Student: What is the target?

Tutor: A bacterial DNA-binding transcriptional regulator of the MarR family.

Student: The target sequence is: MHYKDCIMFQMAKAYQRVHAEFKSGAAELGLTPIQCLVLQAVFEEPGLSSGEIGQRLHIDSATLSGILERLIERGWVVKNTSAKDRRVLEIHPTEQAMEQKTALDGMVESLNEKVLASFRVEEKMLLRRMLEDLAQ

The starting binder, a nanobody, is: QVQLVESGGGLVRPGGSLRLSCAASGSLSGVIYLGWYRQAPGKQRELVARIFAVGRIDYADSVKGRFTISRDNAKNAVYLQMNSLKPEDTAVYYCNAFYATTTPIEYWGQGTQVTVSS

The two are predicted to dock like this:
């Protein structure tokens, strides 16, 4: 097997290209790609704990803690005592973040269209299913 | 600034229904969620229901299936429809609005009494 036919090499090259596009787009909002992902999770499910966000996104607790602290410092999210359990802190988007939700969602959608632009609809569907299966 | 005023409380027999209303004076722009809490004598205030600006609704397990929270943006109001009331639902019910600027900010109404008694 030629090394360029190795799936690990192919995935690394695809990831590098996709990540570069998302890095460029996210920077327009003052964010990194992973910060955008975390913010999208917080927008979809306000009030999750740090642990719950980590489970949703498959991000370890140490890494997520750093991401959340950075987002708090920049005014994107706040921590608040849980309405259901006062020993737990919920993560909520700020008013500033909510004002930028449409722009963030639109940027992510546009970048998905851009990086997948050379594929037909059926190829996009197959690719997403294959990636989901591979990530199990 | 937001001021919240509850109405619709009262005395009702077990199995009865009440509809609580909360009128907001001032803009609800930027609100993260609106909700209802309750506090029975000698107990801590507990969440009953909340409705997020994004549309998600949370209910306490003890009221799920019996209570319905709703919001009317045109009237700047939030409602709690309470059906199949039980003596355990007896409490002061508070309307609540939660905002997140640089810090969490909560606004509370003064409460309305709900008494469920045979």
């Amino acid at each position: 097997m030629h090394y360029k036919d190795c799936i690990m090499f192919q995935m690394a090259k695809a990831y590098q290209r996709v990540h570069a596009e998302f890095k460029s787009g996210a920077a327009e909002l003052g964010l990194t790609p992973i910060q955008c992902l975390v913010l999208q999770a917080v927008f979809e499910e306000p009030g999750l704990s740090s642990g719950e966000i980590g489970q949703r996104l498959h991000i370890d607790s140490a890494t997520l803690s750093g991401i959340l602290e950075r987002l708090i410092e920049r005014g994107w999210v706040v921590k608040n005592t849980s309405a259901k359990d006062r020993r737990v802190l919920e993560i909520h988007p700020t008013e500033q973040a909510m004002e930028q939700k449409t722009a963030l969602d639109g940027m992510v959608e546009s970048l998905n269209e851009k990086v997948l632009a050379s594929f037909r609809v059926e190829e996009k569907m197959l690719l997403r299913r294959m990636l989901e299966d591979l990530a199990q | 600034q937001v001021q919240l005023v509850e109405s619709g409380g009262g005395l009702v027999r077990p199995g009865g229904s009440l509809r609580l209303s909360c009128a907001a004076s001032g803009s609800l722009s930027g609100v993260i969620y609106l909700g209802w809490y309750r506090q029975a004598p000698g107990k801590q205030r507990e969440l009953v229901a909340r409705i997020f600006a994004v549309g998600r609704i949370d209910y306490a397990d003890s009221v799920k299936g019996r209570f319905t929270i709703s919001r009317d943006n045109a009237k700047n109001a939030v409602y709690l429809q309470m059906n199949s009331l039980k003596p355990e639902d007896t409490a002061v019910y508070y309307c609540n609005a939660f905002y997140a600027t640089t810090t969490p900010i909560e606004y509370w109404g003064q409460g309305t009494q709900v008494t469920v008694s045979s």

Where do they meet?

Tutor: Numbering each chain sequentially, the site spans the target's Pro46 and Lys84 loops, strands carrying Val78, Asn80, Glu90 and His92, and the helix beginning around Glu95. All structures and binding effects here are computed and would need experimental confirmation.

Student: Would I105T be a predicted gain or loss for binding?

Tutor: A loss. Ile105 in CDR3 has no steady target contact, yet with threonine the complex cannot be modelled confidently. The contacts don't explain this.

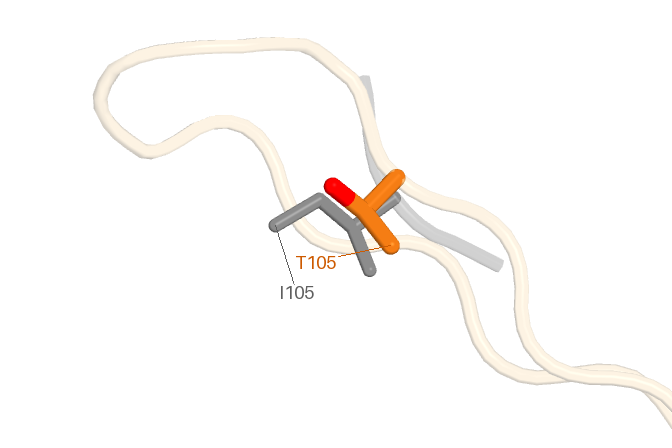
I105T has no target residue near enough to draw; close-ups show old side chains gray, new ones orange and target residues blue. Each close-up shows one of several predicted models, with close polar atoms joined by dashes; the text goes by what most predictions agree on, which may be fewer bonds.

Student: Is F98H expected to enhance or reduce affinity?

Tutor: Reduce it. The binder's Phe98 lies against the target's Asn80 and His92, while the histidine variant has no reliable pose. A smaller, more polar ring probably covers that strand surface less well.

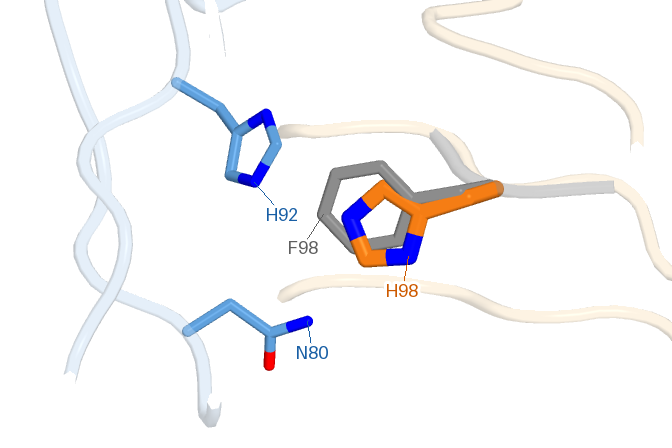
F98H, overlaid on the lead's pose, with target Asn80 and His92.

Student: Does I32F/D58S/T102S improve or worsen predicted binding?

Tutor: It worsens it greatly, leaving the placement uncertain. Asp58 had rested against the target's Lys84, and serine removes a complementary charge. Phenylalanine might also crowd the target's His92, Pro93 and Met98, which Ile32 only grazed. These effects can't be separated.

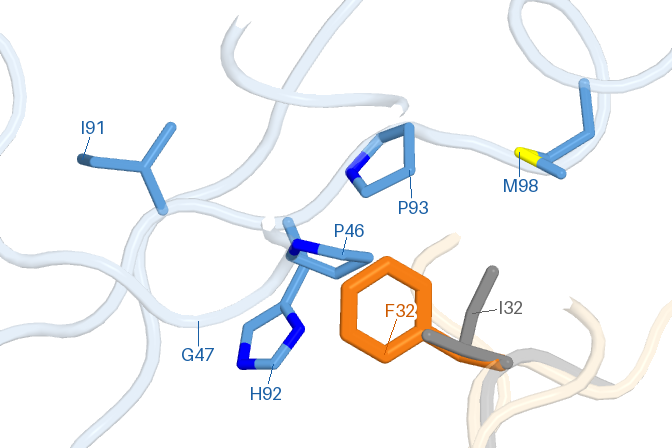
I32F, overlaid on the lead's pose, with target residues including His92, Pro93 and Met98.

Student: Is G30D/T102D/E106Y predicted to bind more strongly?

Tutor: No, far more weakly, without a dependable pose. The original residues only brush the target's Glu95, Val78 and Asn80, respectively. Aspartate at 30 could repel that glutamate, though it is only one suspect.

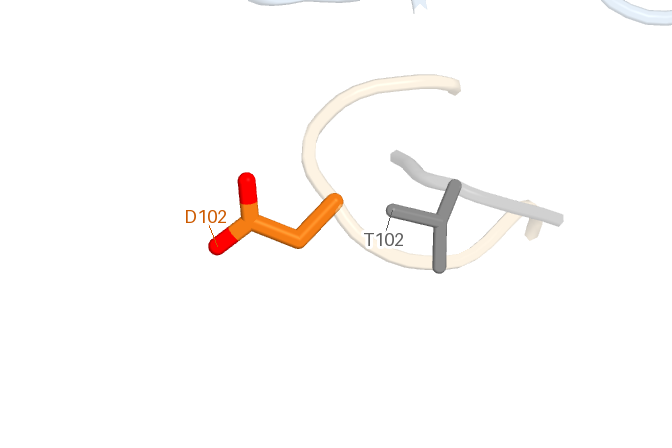
T102D, overlaid on the lead's pose, with no target residue near enough to draw.

Student: Would A100P be a gain or a loss?

Tutor: A large predicted loss. Ala100 in CDR3 touches the target's Val78 and makes a backbone-to-backbone hydrogen bond with its Glu95. Proline lacks an amide hydrogen and restricts the backbone, which may be why no convincing pose remains.

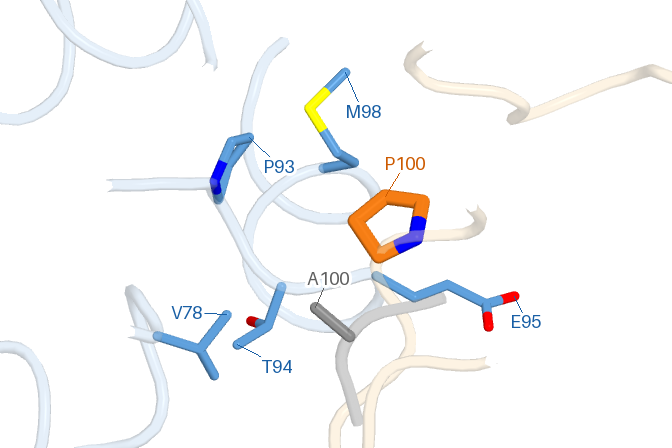
A100P with target Val78, Pro93, Thr94, Glu95 and Met98.

Student: What is expected of G30V/R50I/A100F?

Tutor: Sharply reduced affinity, with no clear pose. Isoleucine cannot keep Arg50's salt bridge to the target's Glu90, and phenylalanine may be too bulky for Ala100's place. Valine's share is unknown.

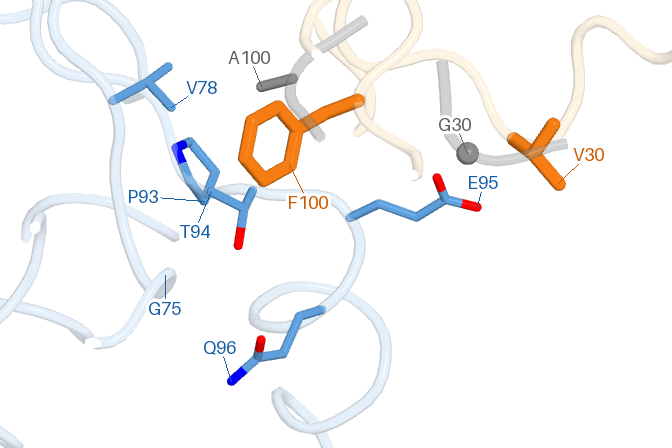
A100F and G30V, overlaid on the lead's pose, with target residues including Val78 and Glu95.

Student: Does R56K improve or worsen predicted binding?

Tutor: It improves it, and this design becomes the current lead. In CDR2, lysine keeps arginine's positive charge and its hydrogen bond to the backbone of the target's Pro46, but gives up packing against that proline. The gain isn't evident from these contacts.

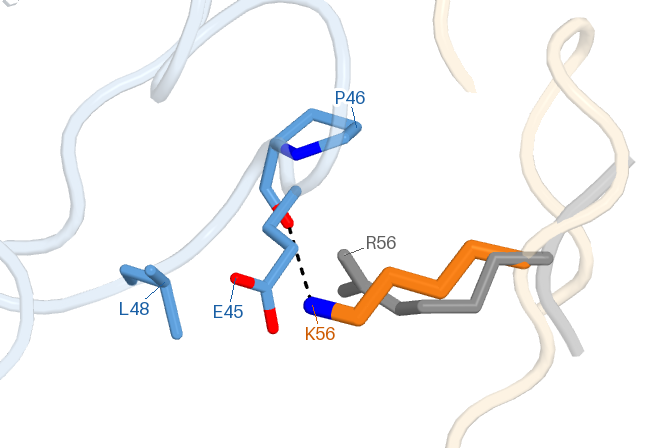
R56K with target Glu45, Pro46 and Leu48.

Student: Is S29L/R50D/F52L predicted to bind more strongly?

Tutor: No, much more weakly, with no trustworthy pose. Aspartate puts a negative charge where Arg50 paired with the target's Glu90. Leucine removes the Phe52 ring that met the target's Pro46 and His92. Either could matter, while Ser29 had little contact to lose.

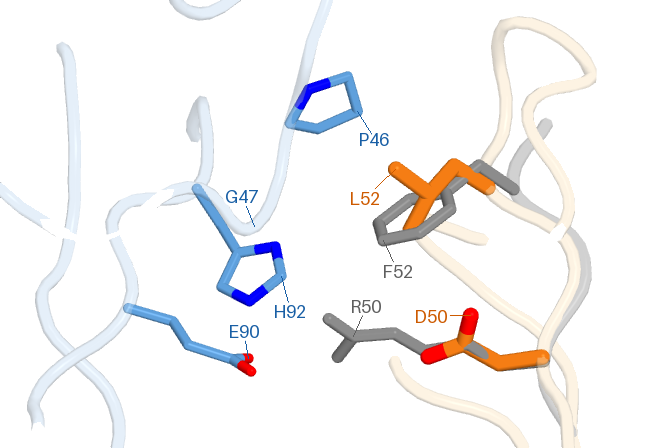
F52L and R50D, overlaid on the lead's pose, with target Pro46, Gly47, Glu90 and His92.

Student: Would I32A/F98H/T101Y be a gain or a loss?

Tutor: A large predicted loss, with the pose unresolved. F98H was already unfavorable alone. Shrinking Ile32 and enlarging Thr101, both only lightly touching the target, may add to that.

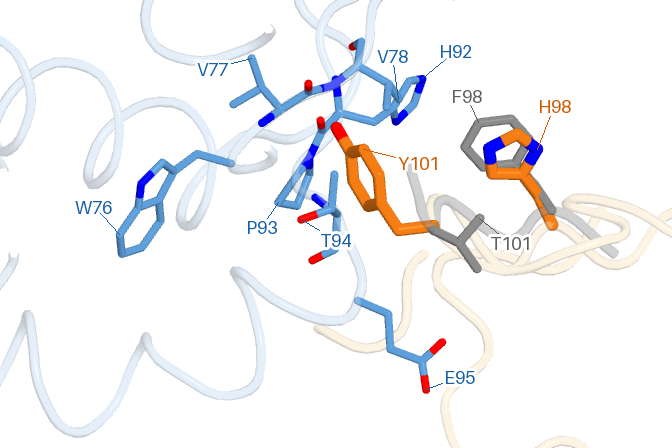
T101Y and F98H, overlaid on the lead's pose, with target residues including Val78, His92 and Glu95.

Student: Is A53Y expected to enhance or reduce affinity?

Tutor: Neither, so the current lead stays. Ala53 in CDR2 had no steady contact. Tyrosine hydrogen-bonds to the backbone of the target's Phe43 and lies against its Pro46, Pro93 and Met98, while the binder's Phe52 picks up target Gly47. Extra contacts alone don't guarantee a gain.

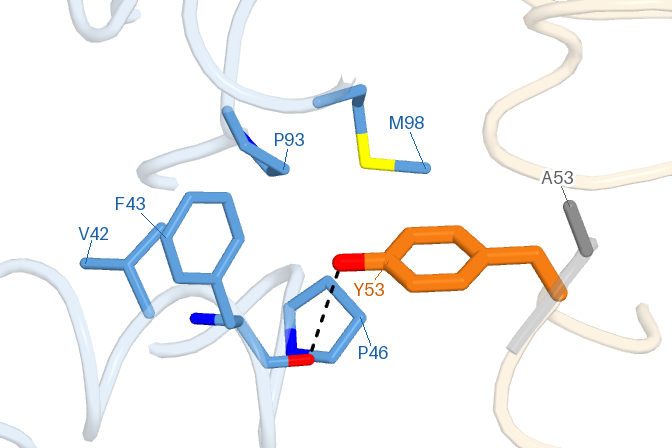
A53Y with target Val42, Phe43, Pro46, Pro93 and Met98.

Student: Does Y33N/V54I/T101I improve or worsen predicted binding?

Tutor: It worsens it markedly, and no firm pose emerges. Asparagine removes the Tyr33 ring from the target's His92, and isoleucine adds bulk where Val54 met its Pro46. Neither is isolated from T101I.

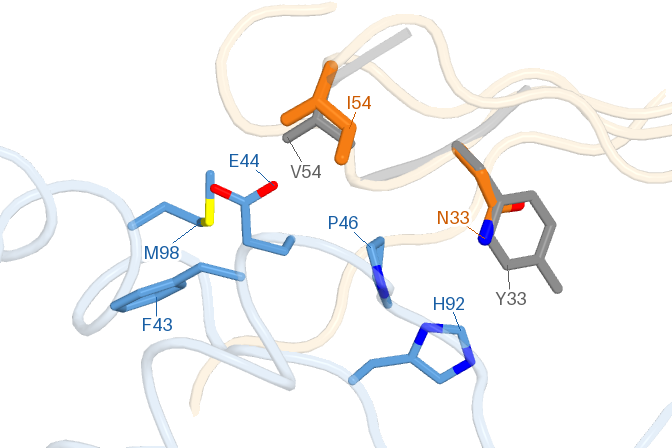
V54I and Y33N, overlaid on the lead's pose, with target residues including Pro46 and His92.

Student: Is G30T/A53Y/Y99I predicted to bind more strongly?

Tutor: Yes, and all three carry into the current lead. Where Gly30 in CDR1 hardly reached the target, threonine hydrogen-bonds to its Glu95 and packs against Glu95 and Met98. Ile99 also meets Glu95, whereas Tyr99 had no steady contact. Tyr53 again reaches the target's Phe43 backbone, Pro46 and Met98. Elsewhere, Asp58 gains packing on target Lys84 and Tyr33 loosens from target His92.

Since A53Y alone looked neutral, the gain probably involves one or both of the other substitutions, perhaps together with it.

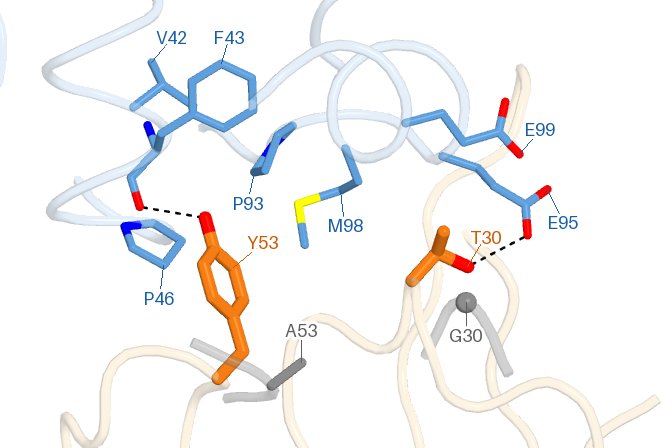
A53Y and G30T with target residues including Phe43, Pro46, Glu95 and Met98.

Student: Would Y33F/Y53F/A100Y be a gain or a loss?

Tutor: A large predicted loss, without a credible pose. Both phenylalanines lack tyrosine's hydroxyl, which at 53 probably supplied the bond to the target's Phe43. Tyrosine at 100 may crowd the backbone contact with its Glu95.

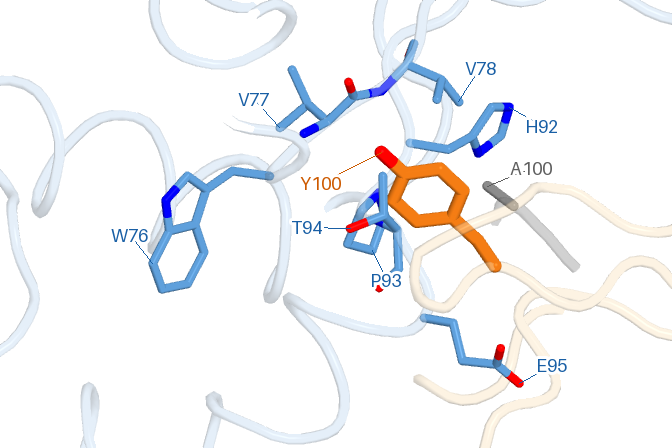
A100Y, overlaid on the lead's pose, with target residues including Val78, His92 and Glu95.

Student: Is I57T expected to enhance or reduce affinity?

Tutor: Enhance it, so Thr57 joins the current lead. Neither side chain steadily touches the target, suggesting an indirect effect from CDR2. Ile32 shifts from the target's His92 to its Met98, and Ala100 from its Val78 to His92. Leu47 gains target Lys84, while Pro104 leaves target Asn80.

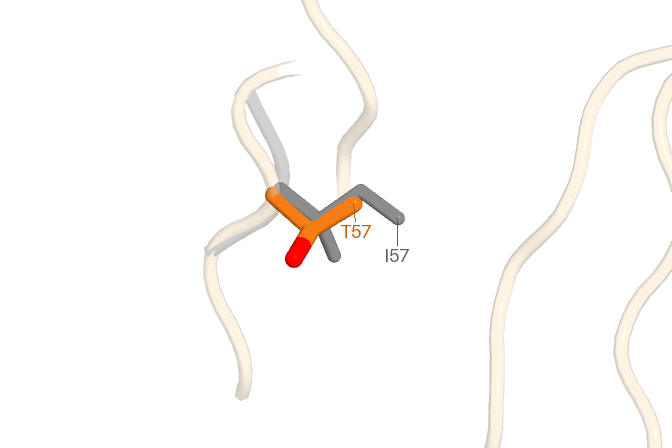
I57T, with no target residue near enough to draw.

Student: Does Y33E/Y53Q/A100I improve or worsen predicted binding?

Tutor: It worsens it severely, leaving the pose in doubt. Glutamate adds charge at 33, which only skimmed the target's Ala83. Glutamine removes the ring lying against its Pro46 and Met98, and isoleucine may fit poorly beside its His92 and Glu95. Any could contribute.

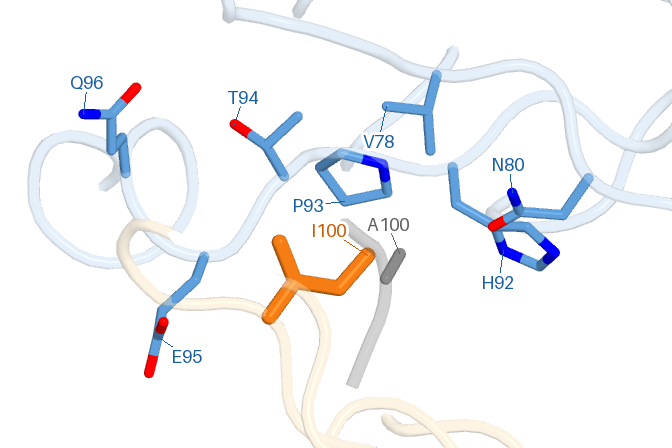
A100I, overlaid on the lead's pose, with target residues including Val78, His92 and Glu95.

Student: Is Y33W/F52L/I99F predicted to bind more strongly?

Tutor: No, far more weakly, with no assured pose. Phe52's ring is removed from the target's Pro46, while larger rings replace Tyr33 and the Ile99 that met its Glu95. Both designs containing F52L fare badly, though neither isolates it.

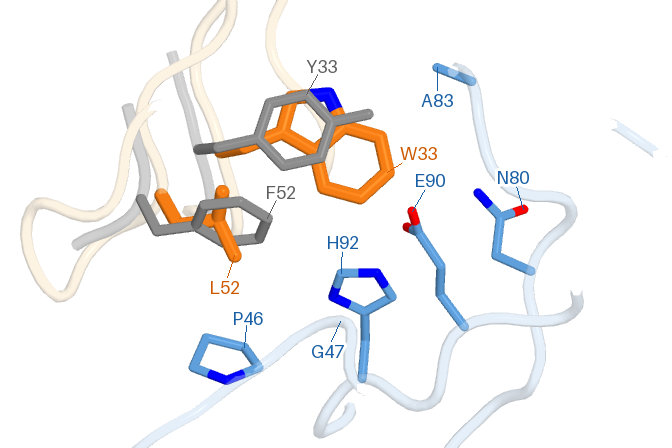
F52L and Y33W with target residues including Pro46, Ala83, Glu90 and His92.

Student: Which design is best overall?

Tutor: G30T/A53Y/R56K/I57T/Y99I, with a confidently modelled interface and far better predicted binding than the start: QVQLVESGGGLVRPGGSLRLSCAASGSLSTVIYLGWYRQAPGKQRELVARIFYVGKTDYADSVKGRFTISRDNAKNAVYLQMNSLKPEDTAVYYCNAFIATTTPIEYWGQGTQVTVSS

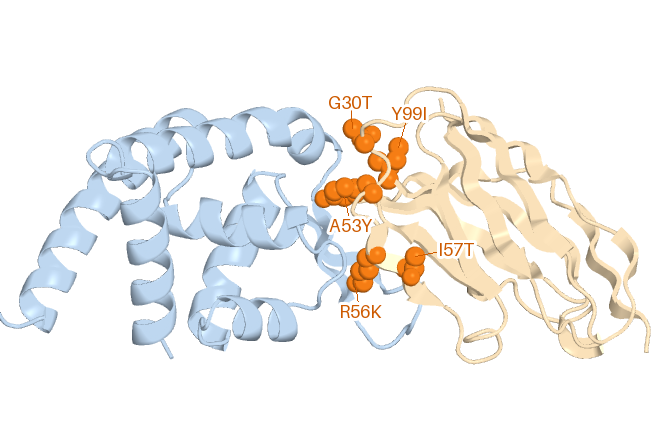
The final complex, target pale blue and binder pale orange, with side chains that differ from the start as orange spheres.

Student: What does this target want from a binder?

Tutor: The predictions favor a small hydrogen-bonding residue at binder position 30 and an aliphatic one at 99, both against the target's Glu95, with Ala100 bonding to its backbone. They favor nonpolar cover from Phe52, Tyr53 and Val54 on the target's Pro46, Ile32 on its Pro93 and Met98, and Phe98 on its Asn80 and His92.

Charges are complementary where Arg50 meets target Glu90 and Asp58 meets target Lys84, although the binder's Lys64 also sits near that lysine. Lys56, Thr57 and Ile105 are preferred for reasons the contacts leave unclear.

The predictions argue against proline at 100, histidine at 98 and threonine at 105. Bulk at 100 and replacing Tyr33, Arg50 or Phe52 also look risky, though that evidence comes only from combined substitutions.